Minibinder design against a Gordonia DUF3168 domain-containing protein

The binder covers a patch of strands and neighbouring loops on a DUF3168 domain-containing protein from Gordonia. This surface mixes nonpolar side chains and glycines with charged residues. All structures and binding changes described here come from computation, not measurement.

Target sequence: MTDTVVFPKVEAELVRVLGERLPGLPVAAQVRPQVIPESGCVLVLAVGGTGRTLALSQRLVQVFVWAGTASAAAALIEQVVAAVVDAGRDPAEKRVRGVGVAGEPSFNPDPDSSMPRYSATLILVVRGKPTG

Starting binder, 74 residues: HPSSAGQLDEAAQEIVFDFLEDAAENPELLDDWDAEELEELLEIARHYYERHPEKAEQFEAVQRVVREAIRERQ

Here is the predicted structure of the unmutated complex.
């Protein structure tokens, strides 16, 4: 009888998922990448959660996508979002149990770079494990 | 200790409901869940259904697969 549950680090799970589904795409977690390639890259940033039950936690994650043109960044963030949403529906995926879009992709200029950037906000339902 | 579907917002409840709909077609998706966790999933699905009565047929299937999974663990 325990109420204590350990939940996975959601950024690490998304880095894993994106690495599997979009190989070759650089993905960073938490810290903005120092080098932004024109071919594109992604930053995932957990921005908190809004609820928790015995086995499940609801998490909000921001996704930032850069590419060499605004059109390329827009296309790439749609691919990134689709890959994460698909992982949430994949029977083989054990830790990310569902994904929704809380904020649709939108242009989000990076004040520290001229490289175009889009961002989106995702809701993830992640499964925890009891500690006992 | 009570689990409450109200601790998840409606978007997260829908996510759980959709997962259980998939499990109704593929019950092995529930193999890694214990009975207490399955009771929680069903309660979340019930809360979602109460706000979405048009989903009655889907909820019936969800109830059937989850209750069978719980029974198998007894």
């Amino acid at each position: 009888m325990t109420d204590t549950v350990v939940f996975p680090k959601v950024e690490a799970e998304l880095v894993r998922v994106l690495g599997e589904r979009l190989p070759g795409l650089p993905v960073a977690a938490q810290v903005r990448p120092q080098v932004i390639p024109e071919s594109g890259c992604v930053l995932v940033l957990a921005v908190g959660g809004t609820g928790r039950t015995l086995a499940l936690s609801q998490r909000l994650v921001q996704v930032f996508v850069w590419a060499g043109t605004a059109s390329a960044a827009a296309a790439l963030i749609e691919q990134v979002v689709a890959a994460v949403v698909d992982a949430g529906r994949d029977p083989a995926e054990k830790r990310v149990r569902g994904v929704g879009v809380a904020g649709e992709p939108s242009f989000n200029p990076d004040p520290d770079s001229s490289m175009p950037r889009y961002s989106a906000t995702l809701i993830l339902v992640v499964r925890g494990k009891p500690t006992g | 200790h009570p689990s409450s579907a109200g601790q998840l917002d409606e978007a997260a409840q829908e996510i759980v409901f959709d997962f259980l709909e998939d499990a109704a077609e593929n019950p092995e998706l529930l193999d890694d869940w214990d009975a207490e966790e399955l009771e929680e999933l069903l309660e979340i699905a019930r809360h979602y259904y109460e706000r979405h009565p048009e989903k009655a047929e889907q909820f019936e299937a969800v109830q059937r697969v989850v209750r069978e999974a719980i029974r198998e663990r007894q």

Each candidate is made from the working design, the best so far, and compared with it. Substitutions are always in the binder, and target residues are labelled as such.

The first candidate combines D9E and I44M. Loop residue D9 hydrogen-bonds to target Q58, while I44, in helix 3, grazes target T53 and L56. Predicted affinity stays about level, so neither is kept. The pose shifts, E9 finds no steady partner, and M44 only brushes target L56 and Q58. Binder L8 moves onto target G49 and I123, which may offset the lost bonds.

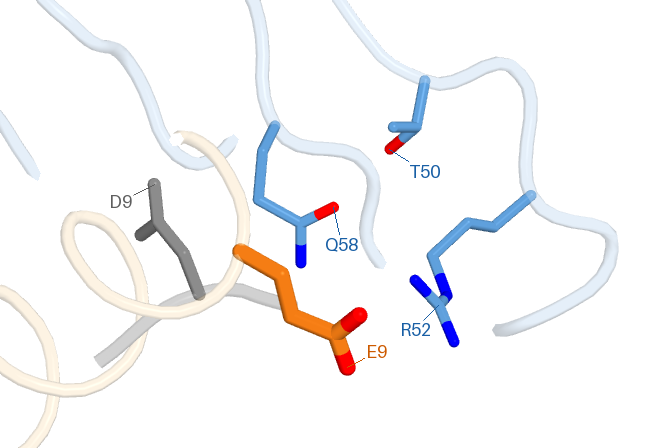
D9E near target T50, R52 and Q58, with the old side chain gray, the new one orange and target residues blue. Each close-up shows one of several predicted models, with close polar atoms joined by dashes; the text follows the consensus of the predictions, so the two can differ.

Next come A11P and W33F. A11, in helix 1, lies at the edge of target I123, and loop residue W33 rests on target L56, R97 and R127. In the model, association seems to hold, and the starting binder stays. P11 remains marginal, while F33 contacts target A55, L56 and R127. Binder L29 gains a backbone hydrogen bond to target R97, but D9 loses its bonds to target Q58, so gains and losses may cancel.

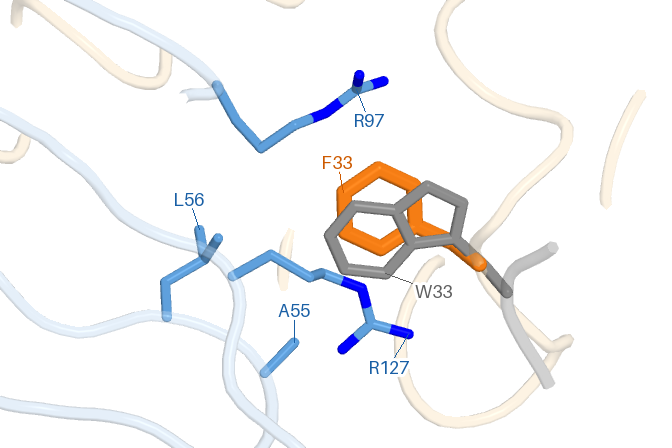
W33F among target A55, L56, R97 and R127.

H1S changes the binder's first residue, which has no steady target contact. The modelled complex suggests essentially unchanged binding, and it is not adopted. Serine stays clear of the target too.

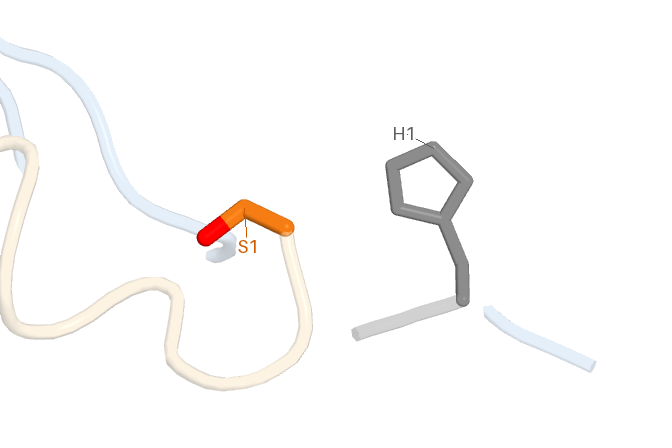
H1S, with the old binder overlaid on the new pose and no target residue close enough to draw.

E36K reverses a charge in helix 3, where E36 lies against target L54. The model suggests little effect on recognition, and E36 stays. Lysine makes the same contact, probably because the leucine meets the hydrocarbon stem that both side chains share.

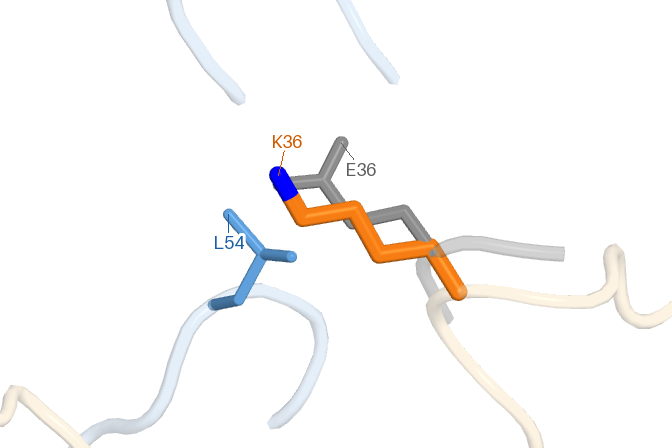
E36K beside target L54.

L8N is paired with D32A. Loop residue L8 rests on target G51 and T53. D32, in another loop, forms a salt bridge with target K94 and a backbone hydrogen bond to target R127. The predicted verdict is destabilizing for binding, and both are dropped. No reliable pose emerges. Losing a nonpolar contact, a charge pair or both could be responsible.

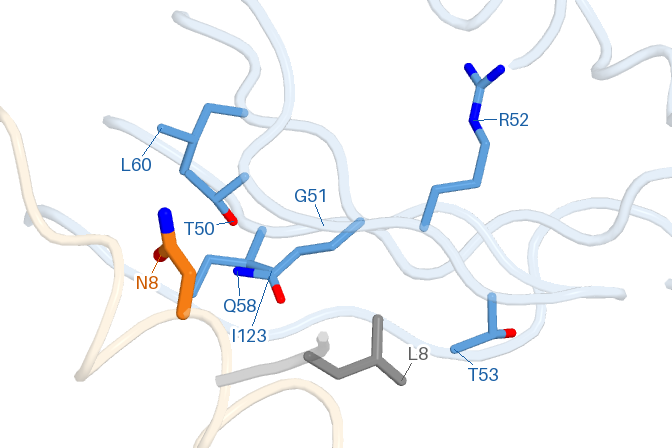
L8N near target G51, R52, T53 and Q58.

Another candidate joins L8N to I15M. Besides L8, this changes a helix 1 residue that sits on target G98, V99, G100, I123 and V125. With both applied, binding is expected to go down, so neither is kept. The pose is again uncertain. L8N is common to both weakened candidates, which casts suspicion on a polar residue there without isolating it.

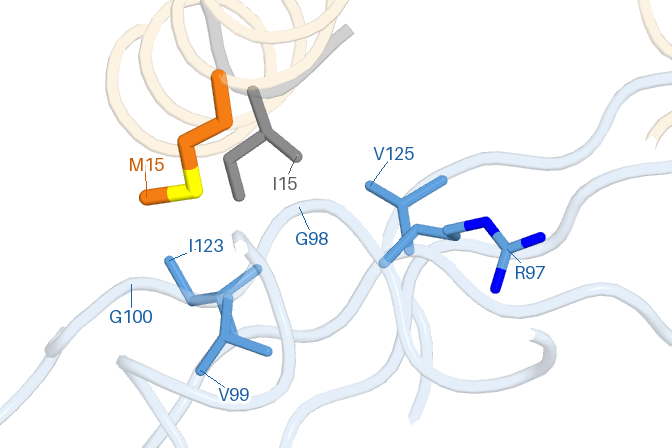
I15M beside target G98, V99, G100, I123 and V125.

D9S is combined with W33F, changing the aspartate bonded to target Q58 and the tryptophan on target L56, R97 and R127. Predicted affinity rises, and this becomes the working design. S9 keeps the backbone bond to target Q58, and binder L8 now leans on that glutamine too. F33 lies on target A55, L56 and R127, and binder L29 again bonds to target R97. The smaller side chains may let the binder settle better, but W33F gave no net gain alongside A11P, and neither substitution can be credited alone.

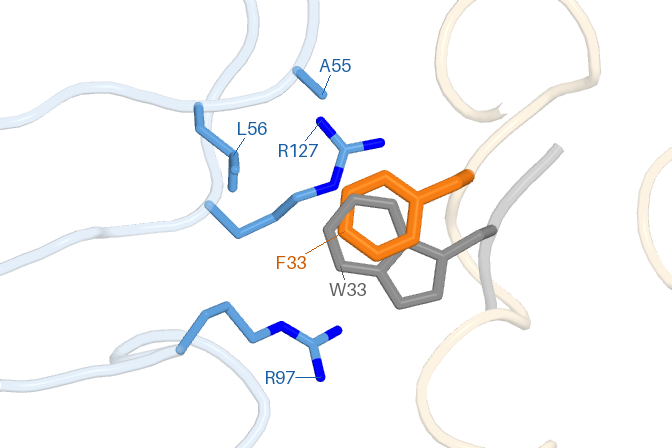
W33F with target A55, L56, R97 and R127.

L29R alters helix 2, where L29 touches target P91 and makes its backbone hydrogen bond to target R97. Modelled association seems to improve, and L29R is carried forward. Arginine keeps both interactions and adds hydrogen bonds to the backbone of target G88, R89 and D90, while binder F33 picks up target R97. The target passes from helix into loop here, and such places often expose carbonyl oxygens that would suit arginine's long reach and positive tip.

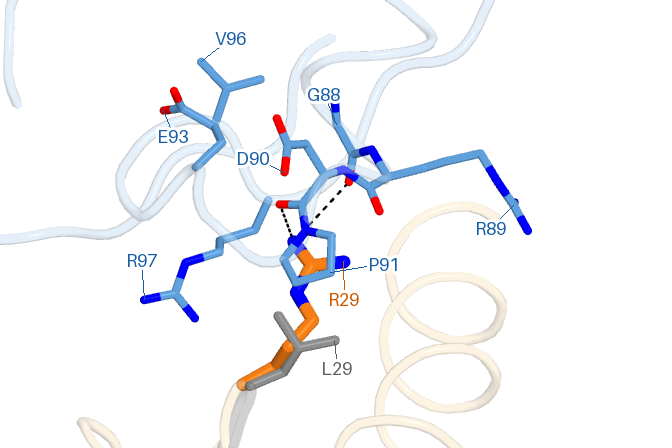
L29R near target G88, R89, D90, P91 and R97.

S9T comes with E28W. In the current model S9 bonds to target Q58 through both backbone and side chain, and E28, in helix 2, just reaches target K94. The modelled complex suggests looser binding, and the pair is set aside. T9 keeps the same bonds and W28 has no steady partner, so the contacts do little to explain the loss.

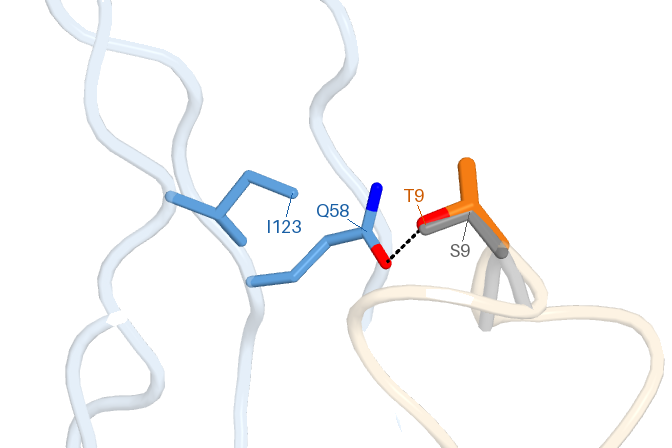
S9T beside target Q58 and I123.

Q7Y and I44S change a loop residue resting on target R52 and a helix 3 residue grazing target T53. The model suggests that they hinder recognition, and neither is kept. Y7 lies on target G51 instead, and S44 makes no steady contact. Hydrogen bonds from binder R29 to target R97 and from binder E40 to target T53 disappear, suggesting a disturbance beyond the substituted positions.

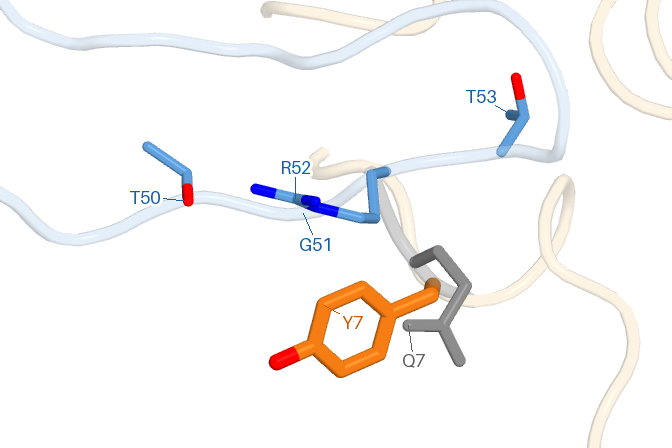
Q7Y near target T50, G51, R52 and T53.

Q7W alone replaces the same glutamine against target R52. It is predicted to destabilize binding, so Q7 stays. Tryptophan spreads over target G51, R52 and T53, but binder S9 loses its side-chain bond to target Q58. As may also be true of tyrosine, a bulky ring seems to unsettle nearby polar contacts, even though it covers more surface.

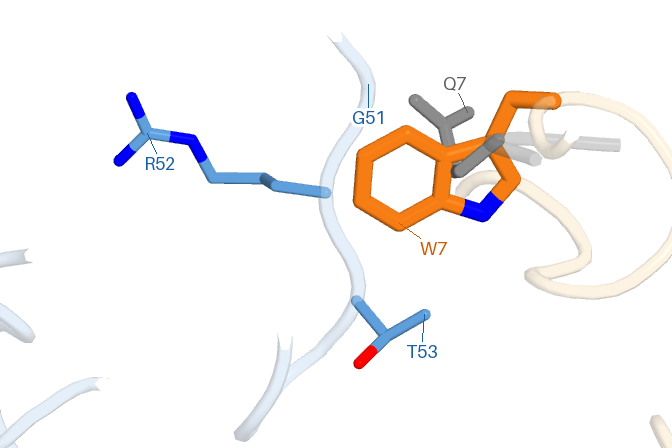
Q7W beside target G51, R52 and T53.

R29Q is paired with I44A. R29 reaches target G88 through P91 and R97, while I44 is only lightly against target T53. With these applied, binding is expected to go down sharply, and both are discarded. The model cannot place the binder confidently. Glutamine is shorter than arginine and uncharged, so it may serve the target backbone poorly, though I44A could contribute.

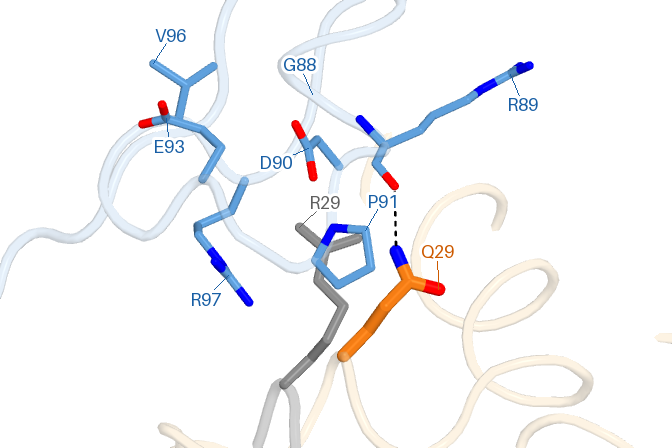
R29Q near target G88, R89, D90, P91 and R97.

I15M and F33S change the isoleucine on the target patch around V99 and I123 and the ring on target A55, L56, R97 and R127. Predicted affinity falls steeply, and the working design stands. M15 loses target G100 and V125, and S33 has only a hydrogen bond to target R97. Binder R29 and D32 also lose their links to that arginine. New contacts elsewhere apparently cannot make up for thinner packing at both positions.

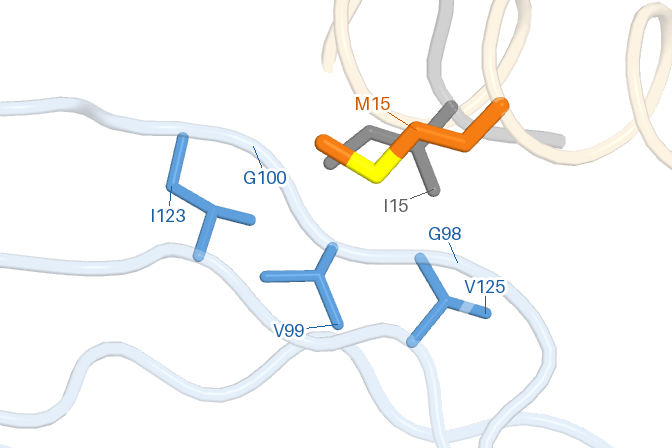
I15M against target G98, V99, G100, I123 and V125.

R29Q is next combined with E40K. Alongside the arginine at target P91, this replaces a helix 3 glutamate that lies on target T53 and L54 and hydrogen-bonds to the threonine and the leucine's backbone. Modelled association seems to deteriorate greatly, so neither is adopted. No dependable pose is found. Lysine cannot accept hydrogen bonds as glutamate does, which may compound the loss of R29.

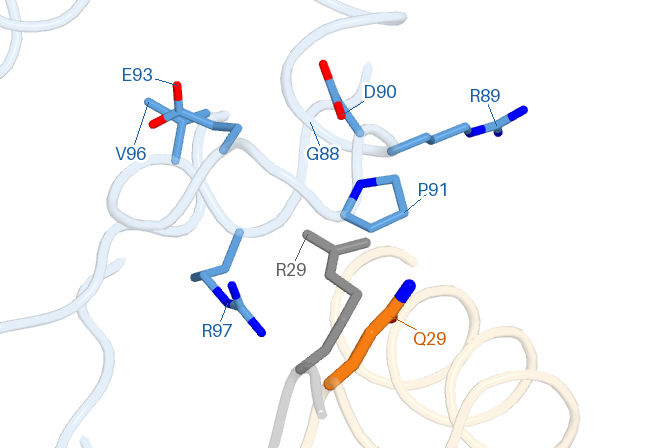
R29Q with target G88, R89, D90, P91, E93 and R97.

S4R and Q7N both fall in the binder's opening loop, where S4 skims target T53 and Q7 rests on target R52. The modelled complex suggests tighter binding, and both enter the working design. R4 lies against target T53, N7 hydrogen-bonds to the backbone of target R52, and binder I44 closes onto target T53. A long side chain for packing and a short amide for bonding plausibly suit this target loop, though their shares cannot be separated.

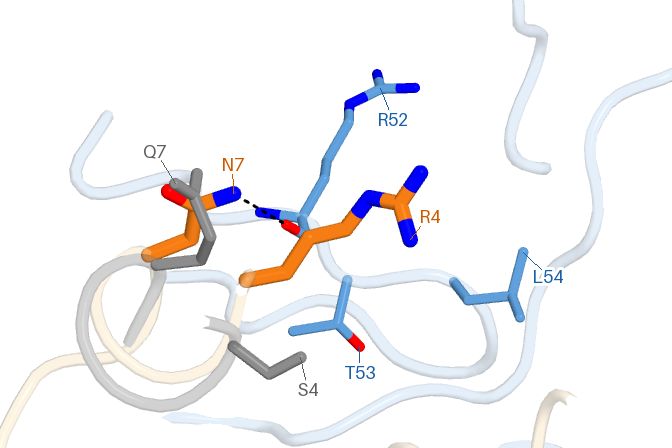
Q7N and S4R beside target R52, T53 and L54.

G6K and Y48F affect the opening loop and helix 3, at positions without steady target contacts. The model suggests that recognition is about the same, and they are not kept. Neither new side chain engages the target.

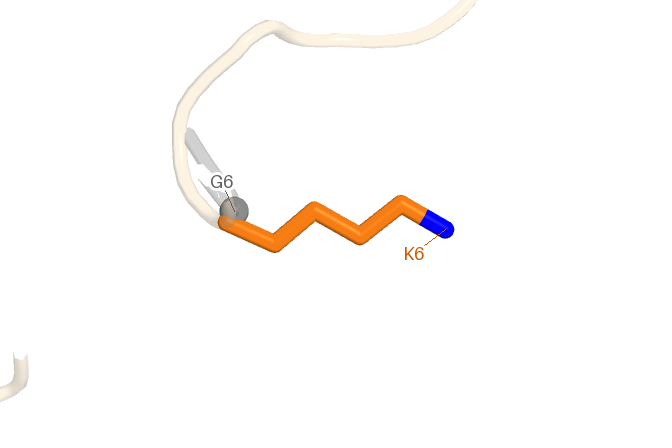
G6K, with no target residue close enough to draw.

E43D and R46E alter helix 3 residues that also lack steady partners on the target. The predicted verdict is neutral for binding, leaving the working design as it is. Both remain out of contact, which probably explains why even a charge reversal is tolerated.

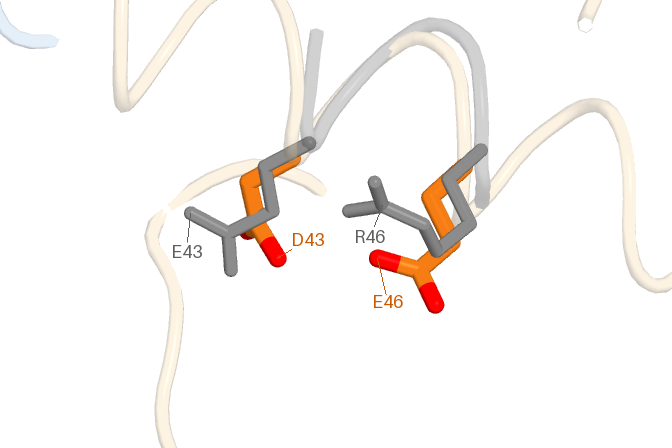
E43D and R46E, with no target residue near enough to show.

R29A comes with L41Q. In the current model R29 contacts target P91 and R97, though its bonds to the target's G88 to D90 backbone no longer appear. L41, in helix 3, rests on target L56. With both applied, binding is expected to drop heavily, and they are rejected. A29 and Q41 hardly reach target P91 and L56, respectively. Binder V16 leaves target V125, and binder D32 trades salt bridges with target R97 and R127 for one with target K94. The two original side chains may together keep the neighbouring contacts aligned.

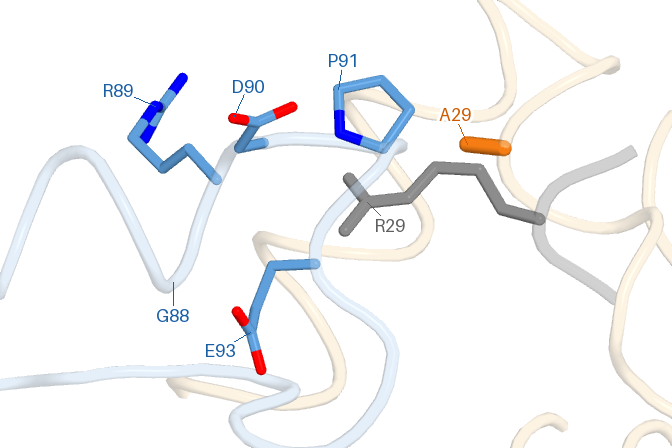
R29A near target G88, R89, D90, P91 and E93.

L8G and F19E replace the leucine on target T53 and Q58 and a helix 1 ring lying against target R97. Predicted affinity falls markedly, and neither is kept. The binder's placement becomes uncertain. Glycine removes a side chain and adds flexibility, while glutamate, despite a charge complementary to arginine, lacks the flat face of a ring. Either could matter.

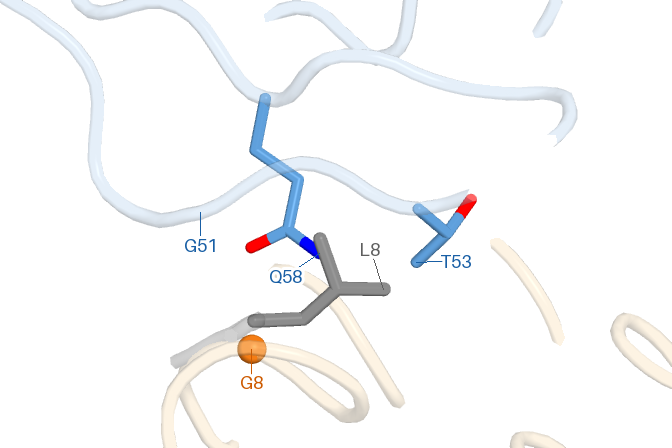
L8G near target G51, T53 and Q58.

The best design overall carries S4R, Q7N, D9S, L29R and W33F. It has a confidently modelled interface and is predicted to bind far better than the starting binder.

Final sequence: HPSRAGNLSEAAQEIVFDFLEDAAENPERLDDFDAEELEELLEIARHYYERHPEKAEQFEAVQRVVREAIRERQ

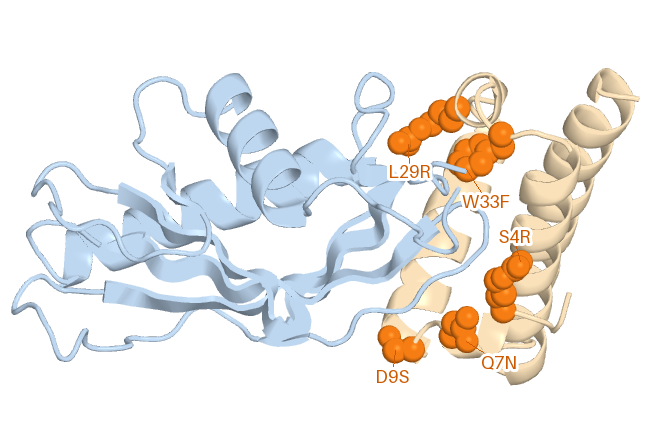
The final complex, with the target pale blue, the binder pale orange and side chains that differ from the start as orange spheres.

The predictions favor nonpolar cover across the target's strands: binder L8 on target T53 and Q58, I15 on the patch around target V99 and I123, V16 and L41 on target L56, and the rings of F19 and F33 against target R97, with F33 also covering target A55, L56 and R127. Around these, they favor arginine at binder position 29 beside target P91, the only gain traced to a single substitution. The acidic binder residues D32 and E37 pair with target R127, and D32 also with target R97. Along the target stretch from R52 to Q58, the favored binder has hydrogen-bonding N7, S9 and E40, with R4 and I44 against target T53.

The predictions argue against bulky aromatics at binder position 7, shorter replacements for R29, and small or polar residues at positions 8, 19, 33 and 41, although most of that evidence comes from paired substitutions. Binder positions 1, 6, 36, 43, 46 and 48 tolerate the changes tried but offer no predicted gain.